# An antibody Fv against a DRBM domain

Our target was a DRBM domain-containing protein from an Acidobacteriota bacterium: MNIKQRSGELFMRIHEGKYAYDLEQLRDPQTQVRAQWRYKVYELRPVEKVLTSGEGKTRAEAEKQAKVAIARLTENERRPAA

We started from this antibody Fv: VH: QVQLVQSGAEVKKPGSSVKVSCKASGGSLRIQLISWVRQAPGQGLEWMGWIIAVVDWTNYAQKFQGRVIITADESSNTAYMELNSLKSEDTAVYYCAKALDDYDSSTGTERYAGFDIWGQGTMVTVSS VL: DIVLTQTPLSLPVSLGDQASISCRSSQSLVDSNGNTYLHWYLQKPGQSPKLLIYKVSNRFSGVPDRFSGSGSGTDFTLKISRVEAEDLGVYFCSQNVNFDTFTFGAGTKLELK

This is the structural model for those sequences.
Amino acid sequence: MNIKQRSGELFMRIHEGKYAYDLEQLRDPQTQVRAQWRYKVYELRPVEKVLTSGEGKTRAEAEKQAKVAIARLTENERRPAA
Amino acid sequence: QVQLVQSGAEVKKPGSSVKVSCKASGGSLRIQLISWVRQAPGQGLEWMGWIIAVVDWTNYAQKFQGRVIITADESSNTAYMELNSLKSEDTAVYYCAKALDDYDSSTGTERYAGFDIWGQGTMVTVSS
Amino acid sequence: DIVLTQTPLSLPVSLGDQASISCRSSQSLVDSNGNTYLHWYLQKPGQSPKLLIYKVSNRFSGVPDRFSGSGSGTDFTLKISRVEAEDLGVYFCSQNVNFDTFTFGAGTKLELK
């Protein structure tokens, strides 16, 4: 976990190279039951933006999906288009 | 683009194990969801499990939990499926397959979809 | 487990006929983003399965436009507008609405009368 404090949010964002991700547990808006986890993957420079997101039924699964997404982004940087 | 080539046919005795290989070419399997699917003679398709190598993440169908081990070797770009305690009903063609990466631009979300690349299949015969 | 029920199990046709194959799911295949994860494959005799349609209606690359998919929620249909000899084989539906699991229908054999 890369600890960088931005806007007072300490543990929600984890850096992996030039990318980062965070995780959020979603709630059913009607029942307020927490159900799924959403990940967001960010490109931080030159301007912060969300590149992709997805959902998993557990925190661990959502986090693995975020790491796969970052790995896919990193591989595309190293490999020119065919 | 990506191609999957599987190891050759095998004949096994009940109680033994089999390990089928699935080598990728034309692209890395490292970030792919690689699934194993079998088909008994004259029967339908049965999903067994998958691996995503880069995060060492496996998931197995409940029917095969405890008997199947799916692994990958990134350096050789090869996935493996090992099935233990073989029975005659395990006689089947075993396929590896790669899931299609699906990106929904309207929501910015990413999910795997159906299997777009399949290996040629490996016949495993279990005879007493 | 989500069960997919295909009908018919065998569909005898003449070349040039329209063919229609049904897949019914025991649960909704719509995810939280509104996408539906139902796919169709063709397996020709002696060959590996090939992806035809993904996410209900998207034709995979190289698939002729005589193939079309439709449906919603739990009821889905694959149509072939004019059957050609190369279309003969077994058609499977499949789903992965939940990230972690895949299931298949039992298959529909498209064969000549």

Numbering is sequential along each chain. Binder residues carry a VH or VL label, and the rest belong to the target. Every structure and effect on binding here is a computed guess, presumably reasonable, but never measured.

The site combined a helix face, from E61 to E75, with a strand, from V50 to E55, and the loop residue K57. CDR-H1 and CDR-H2 lay against the helix, CDR-H3 spanned helix and strand, and VL reached E55, K57 and Q65. Each variant was built on the best design so far, the template, and compared with it.

## The helix face

We begin with VH I31F in CDR-H1, where isoleucine rested against target A71, R72 and E75. Checked in silico, it looked like a large downgrade. The complex could not be modelled reliably, perhaps because the ring was too bulky for this spot.

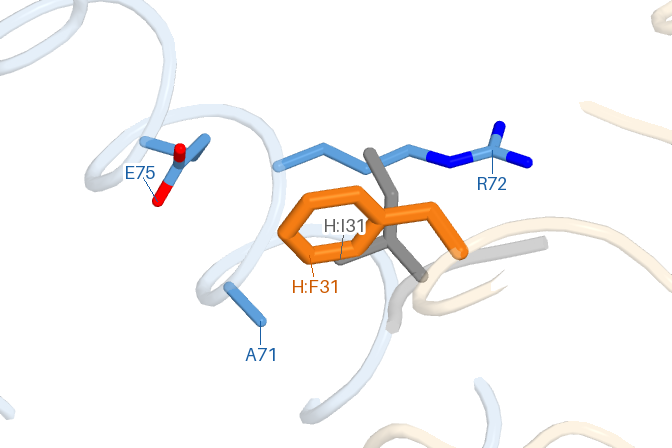
VH I31F beside target A71, R72 and E75, with the old side chain gray, the new one orange and target residues blue. Throughout, dashed lines are the polar contacts of just the one model drawn; the description keeps to bonds found in a majority of the models.

VH W57D replaced a CDR-H2 tryptophan lying across target E61, K64 and Q65. Here is what it did: predicted affinity fell sharply. No dependable binding arrangement emerged. A small, charged aspartate probably could not cover those long side chains as the indole had.

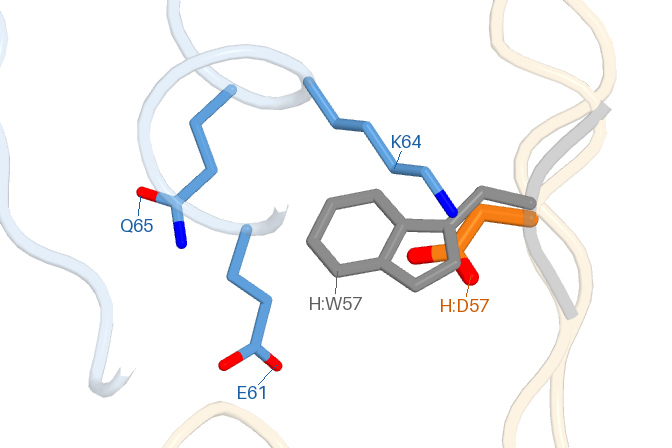
VH W57D with target E61, K64 and Q65.

## The strand and its surroundings

VL S32E and VL D100T came together. The CDR-L1 serine had hydrogen-bonded to target E55, while the CDR-L3 aspartate formed a salt bridge with K57 near the like-charged E61. The pair was evaluated for binding, and the computed call was neutral, so the template stayed. Neither new residue held a lasting contact, though VH Y112 gained packing against R72. Losses and gains may have cancelled.

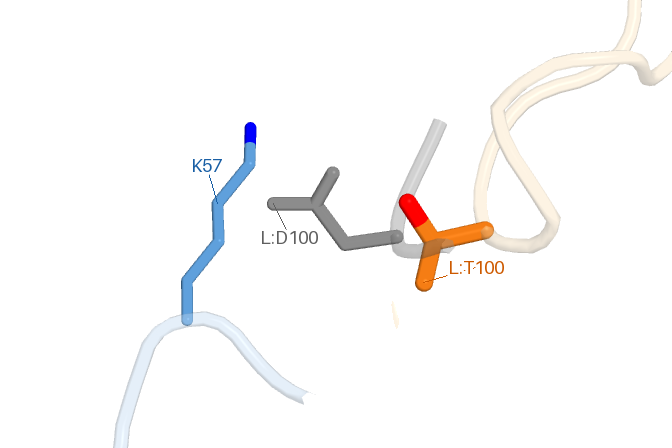
VL D100T with target K57.

VH T109L changed a CDR-H3 threonine that leaned on target S53. As for predicted binding, it was essentially unaffected, and threonine stayed. The binder shifted, bringing leucine against T52 and VH Y112 against V68 and R72. That may have offset the loss of hydrogen bonds to L51 and S53, and of VH V54's contact with V68.

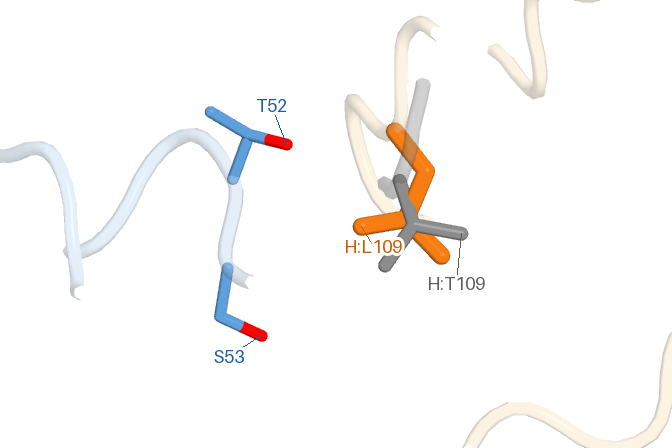
VH T109L with target T52 and S53, the old binder overlaid on the new pose.

Next, VH V54W was paired with VH E110L. The CDR-H2 valine had touched target V68; the CDR-H3 glutamate had bonded backbone to backbone with S53 and lain against R72 in a salt bridge. Set against the template, predicted affinity came out far behind. With no trustworthy model of the complex, crowding by tryptophan was only a guess, and neither mutation could be blamed alone.

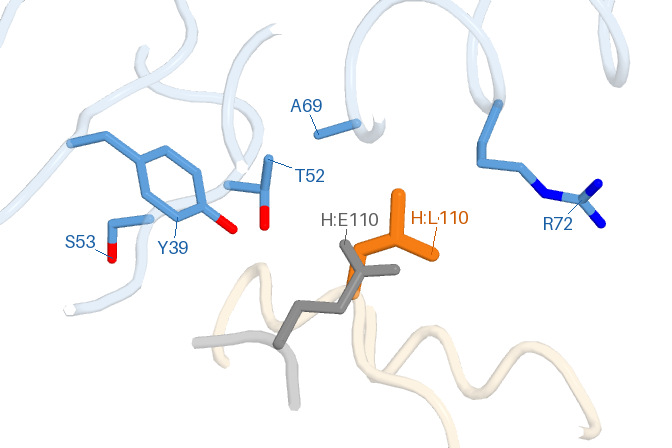
VH E110L with target T52, S53, A69 and R72.

VH Y103N replaced a CDR-H3 tyrosine hydrogen-bonded to the backbone of target L51. In silico, it looked like a wash and was left behind. The asparagine and the backbone of VH R111 now bonded to R72, while bonds to S53 and E55 disappeared. The interface apparently traded strand bonds for helix bonds.

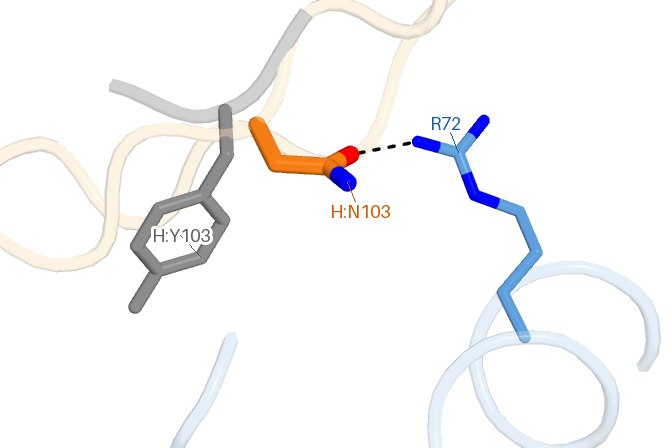
VH Y103N with target R72, the old binder overlaid on the new pose.

VL S32T added a methyl group to the serine that bonded to target E55. This left predicted affinity about unchanged, and serine stayed. Threonine only grazed E55, suggesting that the bond contributed little.

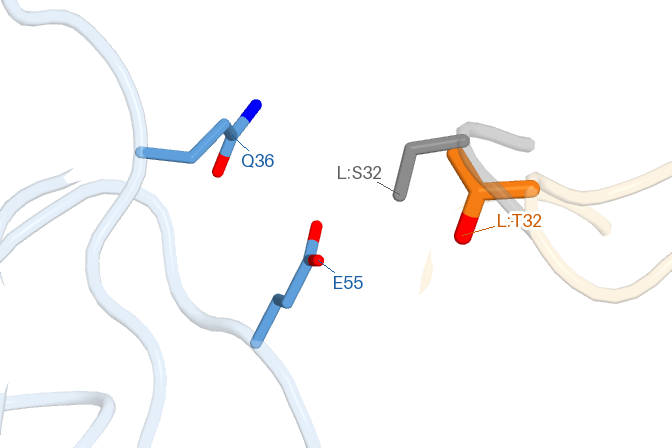
VL S32T with target Q36 and E55.

VH T109S removed a methyl group from the threonine against target S53. On evaluation, the predicted effect was neutral, and the template stood. Serine merely brushed T52 and S53, and VH V54 lost contact with V68. With leucine also tolerated, this position seemed undemanding.

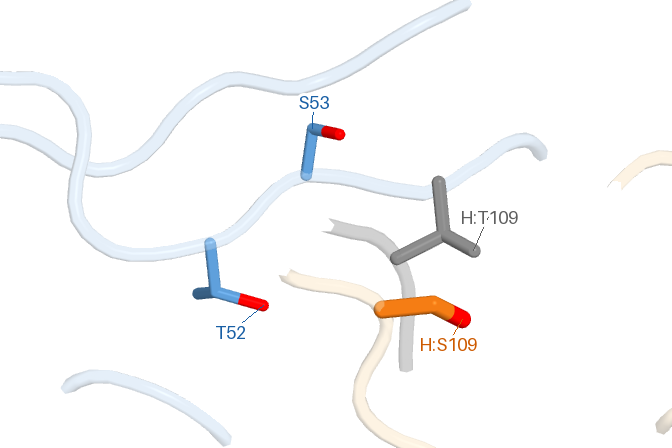
VH T109S with target T52 and S53.

## Between strand and helix

VH E110F put an aromatic ring in place of the glutamate that engaged target R72 and the S53 backbone. On this mutation, predicted binding improved, and the variant became the template. Phenylalanine settled against A69 and R72, although the salt bridge, the S53 bond and VH Y103's bond to L51 were lost. Covering alanine and the arginine's long side chain was probably worth more than the charge pair.

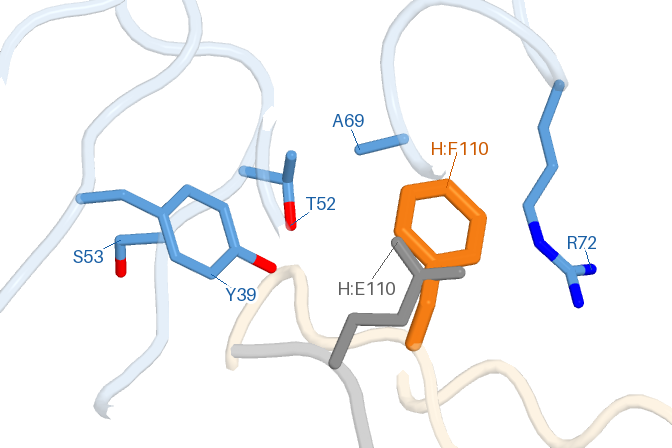
VH E110F with target Y39, T52, S53, A69 and R72.

VH D101E lengthened the CDR-H3 aspartate salt-bridged to target R72. Its modelled affinity came out about even with the template's, so aspartate stayed. Glutamate made only glancing contact with R72, but VH Y103 recovered its bond to L51, possibly compensating.

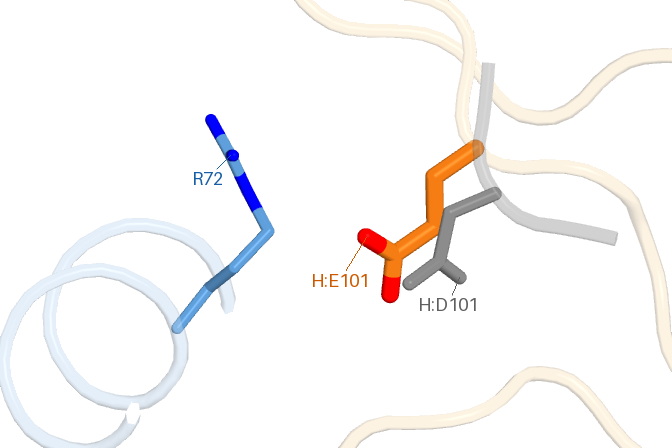
VH D101E with target R72.

VH V55F and VH Y112W enlarged a CDR-H2 valine nestled against target K64, K67 and V68, and a CDR-H3 tyrosine that by now just skimmed V68 and R72. Checked computationally, the pair looked like a severe downgrade. The binder could not be placed with confidence. Excess bulk against the helix was plausible, from either mutation or both.

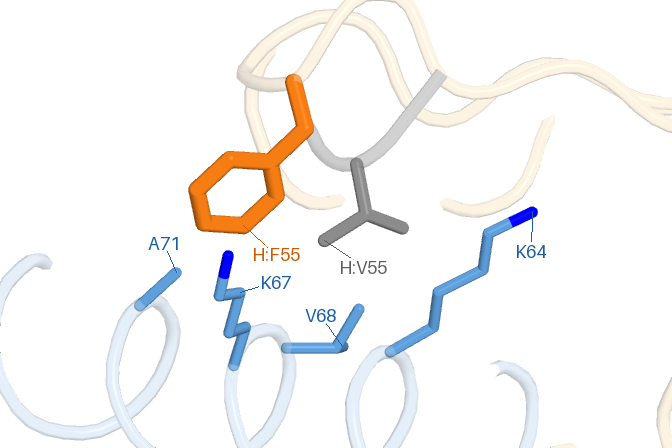
VH V55F with target K64, K67, V68 and A71.

VH G108L gave a side chain to a CDR-H3 glycine whose backbone, in this template, bonded to target T52. Here is what that did: it raised predicted affinity, and we carried it forward. Leucine lay against V50, its backbone paired with that of S53, and VH Y103 regained its L51 bond. Replacing flexible glycine may have steadied the loop along the strand.

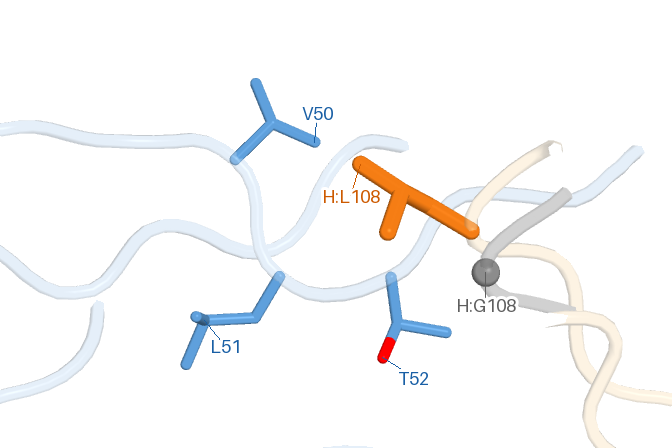
VH G108L with target V50, L51 and T52.

## CDR-H1 and the helix's C-terminal end

VH G27D added a negative charge where glycine had faintly contacted target R79. It was evaluated for binding, and the computed verdict was neutral, so glycine stayed. Aspartate did form a salt bridge with R79, but such peripheral pairs compete with water, which may explain the lack of gain.

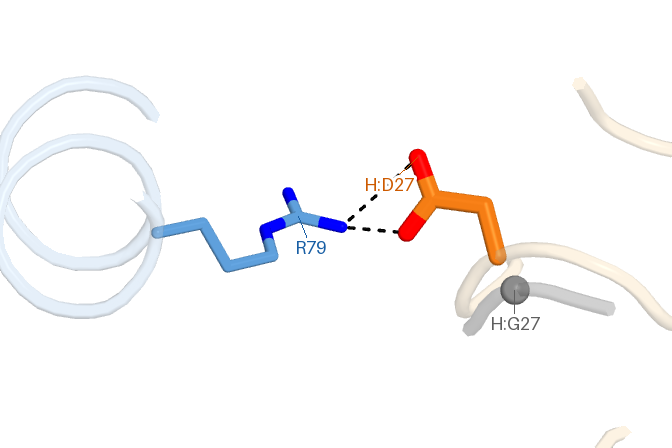
VH G27D with target R79.

VH I31T came with VL N35K. The isoleucine had sat against target A71, R72 and E75, while the CDR-L1 asparagine had no consistent target partner. For this pair, predicted binding improved, and both entered the template. Threonine kept the packing and added a hydrogen bond to E75; lysine found no steady partner. A compact hydroxyl-bearing residue plausibly suited this spot, but neither mutation was tested alone.

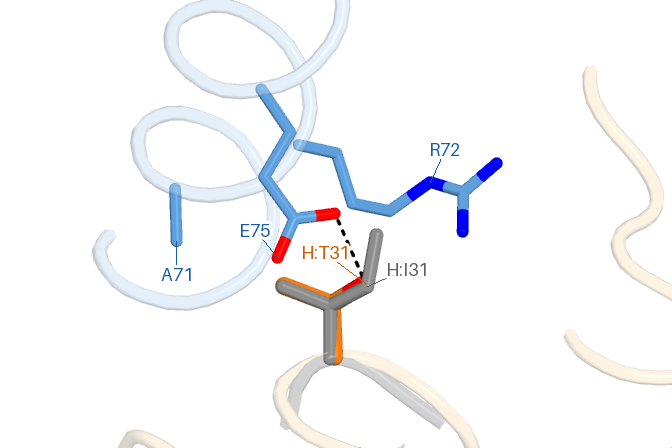
VH I31T with target A71, R72 and E75.

VH S28A removed the hydroxyl from a serine that scarcely reached target E75. Against the template, predicted affinity came out level, and serine stayed. Alanine made no persistent contact, so there was probably little to lose.

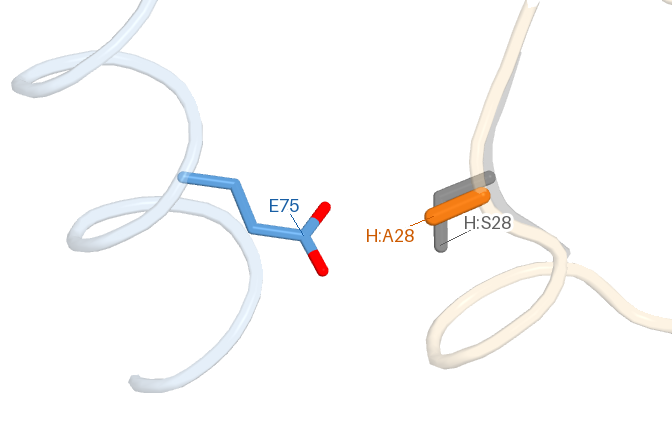
VH S28A with target E75.

## The strand backbone

VH L108S shrank the leucine that touched target V50 and paired with the S53 backbone. In silico, it looked like a draw, and leucine stayed. Serine lost the V50 contact but kept the backbone bond, suggesting that loop conformation mattered more than hydrophobic packing.

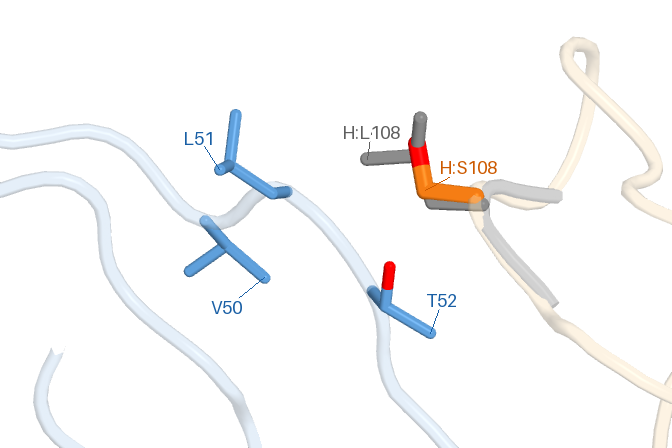
VH L108S with target V50, L51 and T52.

VH L108I swapped that same leucine, with its V50 and S53 contacts, for its isomer. This kept predicted affinity roughly where it was, and the template held. Isoleucine rested on L51 and T52 instead and preserved the S53 pairing, again pointing to the backbone.

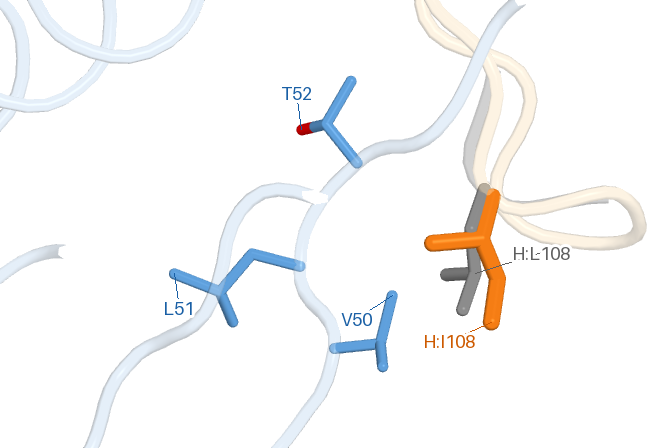
VH L108I with target V50, L51 and T52.

## The whole interface

The best design carried VH I31T, VH G108L, VH E110F and VL N35K: VH: QVQLVQSGAEVKKPGSSVKVSCKASGGSLRTQLISWVRQAPGQGLEWMGWIIAVVDWTNYAQKFQGRVIITADESSNTAYMELNSLKSEDTAVYYCAKALDDYDSSTLTFRYAGFDIWGQGTMVTVSS VL: DIVLTQTPLSLPVSLGDQASISCRSSQSLVDSNGKTYLHWYLQKPGQSPKLLIYKVSNRFSGVPDRFSGSGSGTDFTLKISRVEAEDLGVYFCSQNVNFDTFTFGAGTKLELK

Its interface was modelled with confidence, and it was predicted to bind far better than the starting Fv.

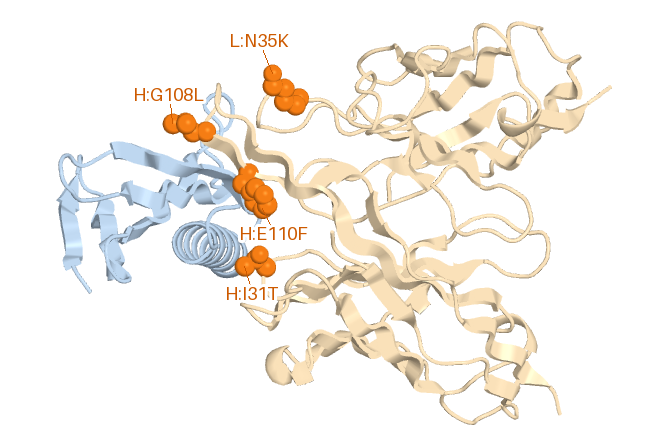
The final complex, with the target pale blue, the binder pale orange and side chains that differ from the start as orange spheres.

So what did this target want? Along the helix, the predictions favored compact hydrophobic residues at VH 52, 54 and 55 around target V68, and tryptophan at VH 57 over E61, K64 and Q65. At target R72, they favored phenylalanine at VH 110, alongside an acidic VH 101. The best design met E75 with VH R30 and VH T31, and Q65 with VL F99.

Along the strand, they favored backbone pairing with S53, which leucine, isoleucine and serine at VH 108 supported about equally. VH 109 and VL 32 tolerated change, and an added salt bridge to R79 brought no clear gain.

The predictions argued against glycine at VH 108, phenylalanine at VH 31 and aspartate at VH 57. They also suggested caution with aromatics at VH 54 and 55, though those were tried only alongside other mutations.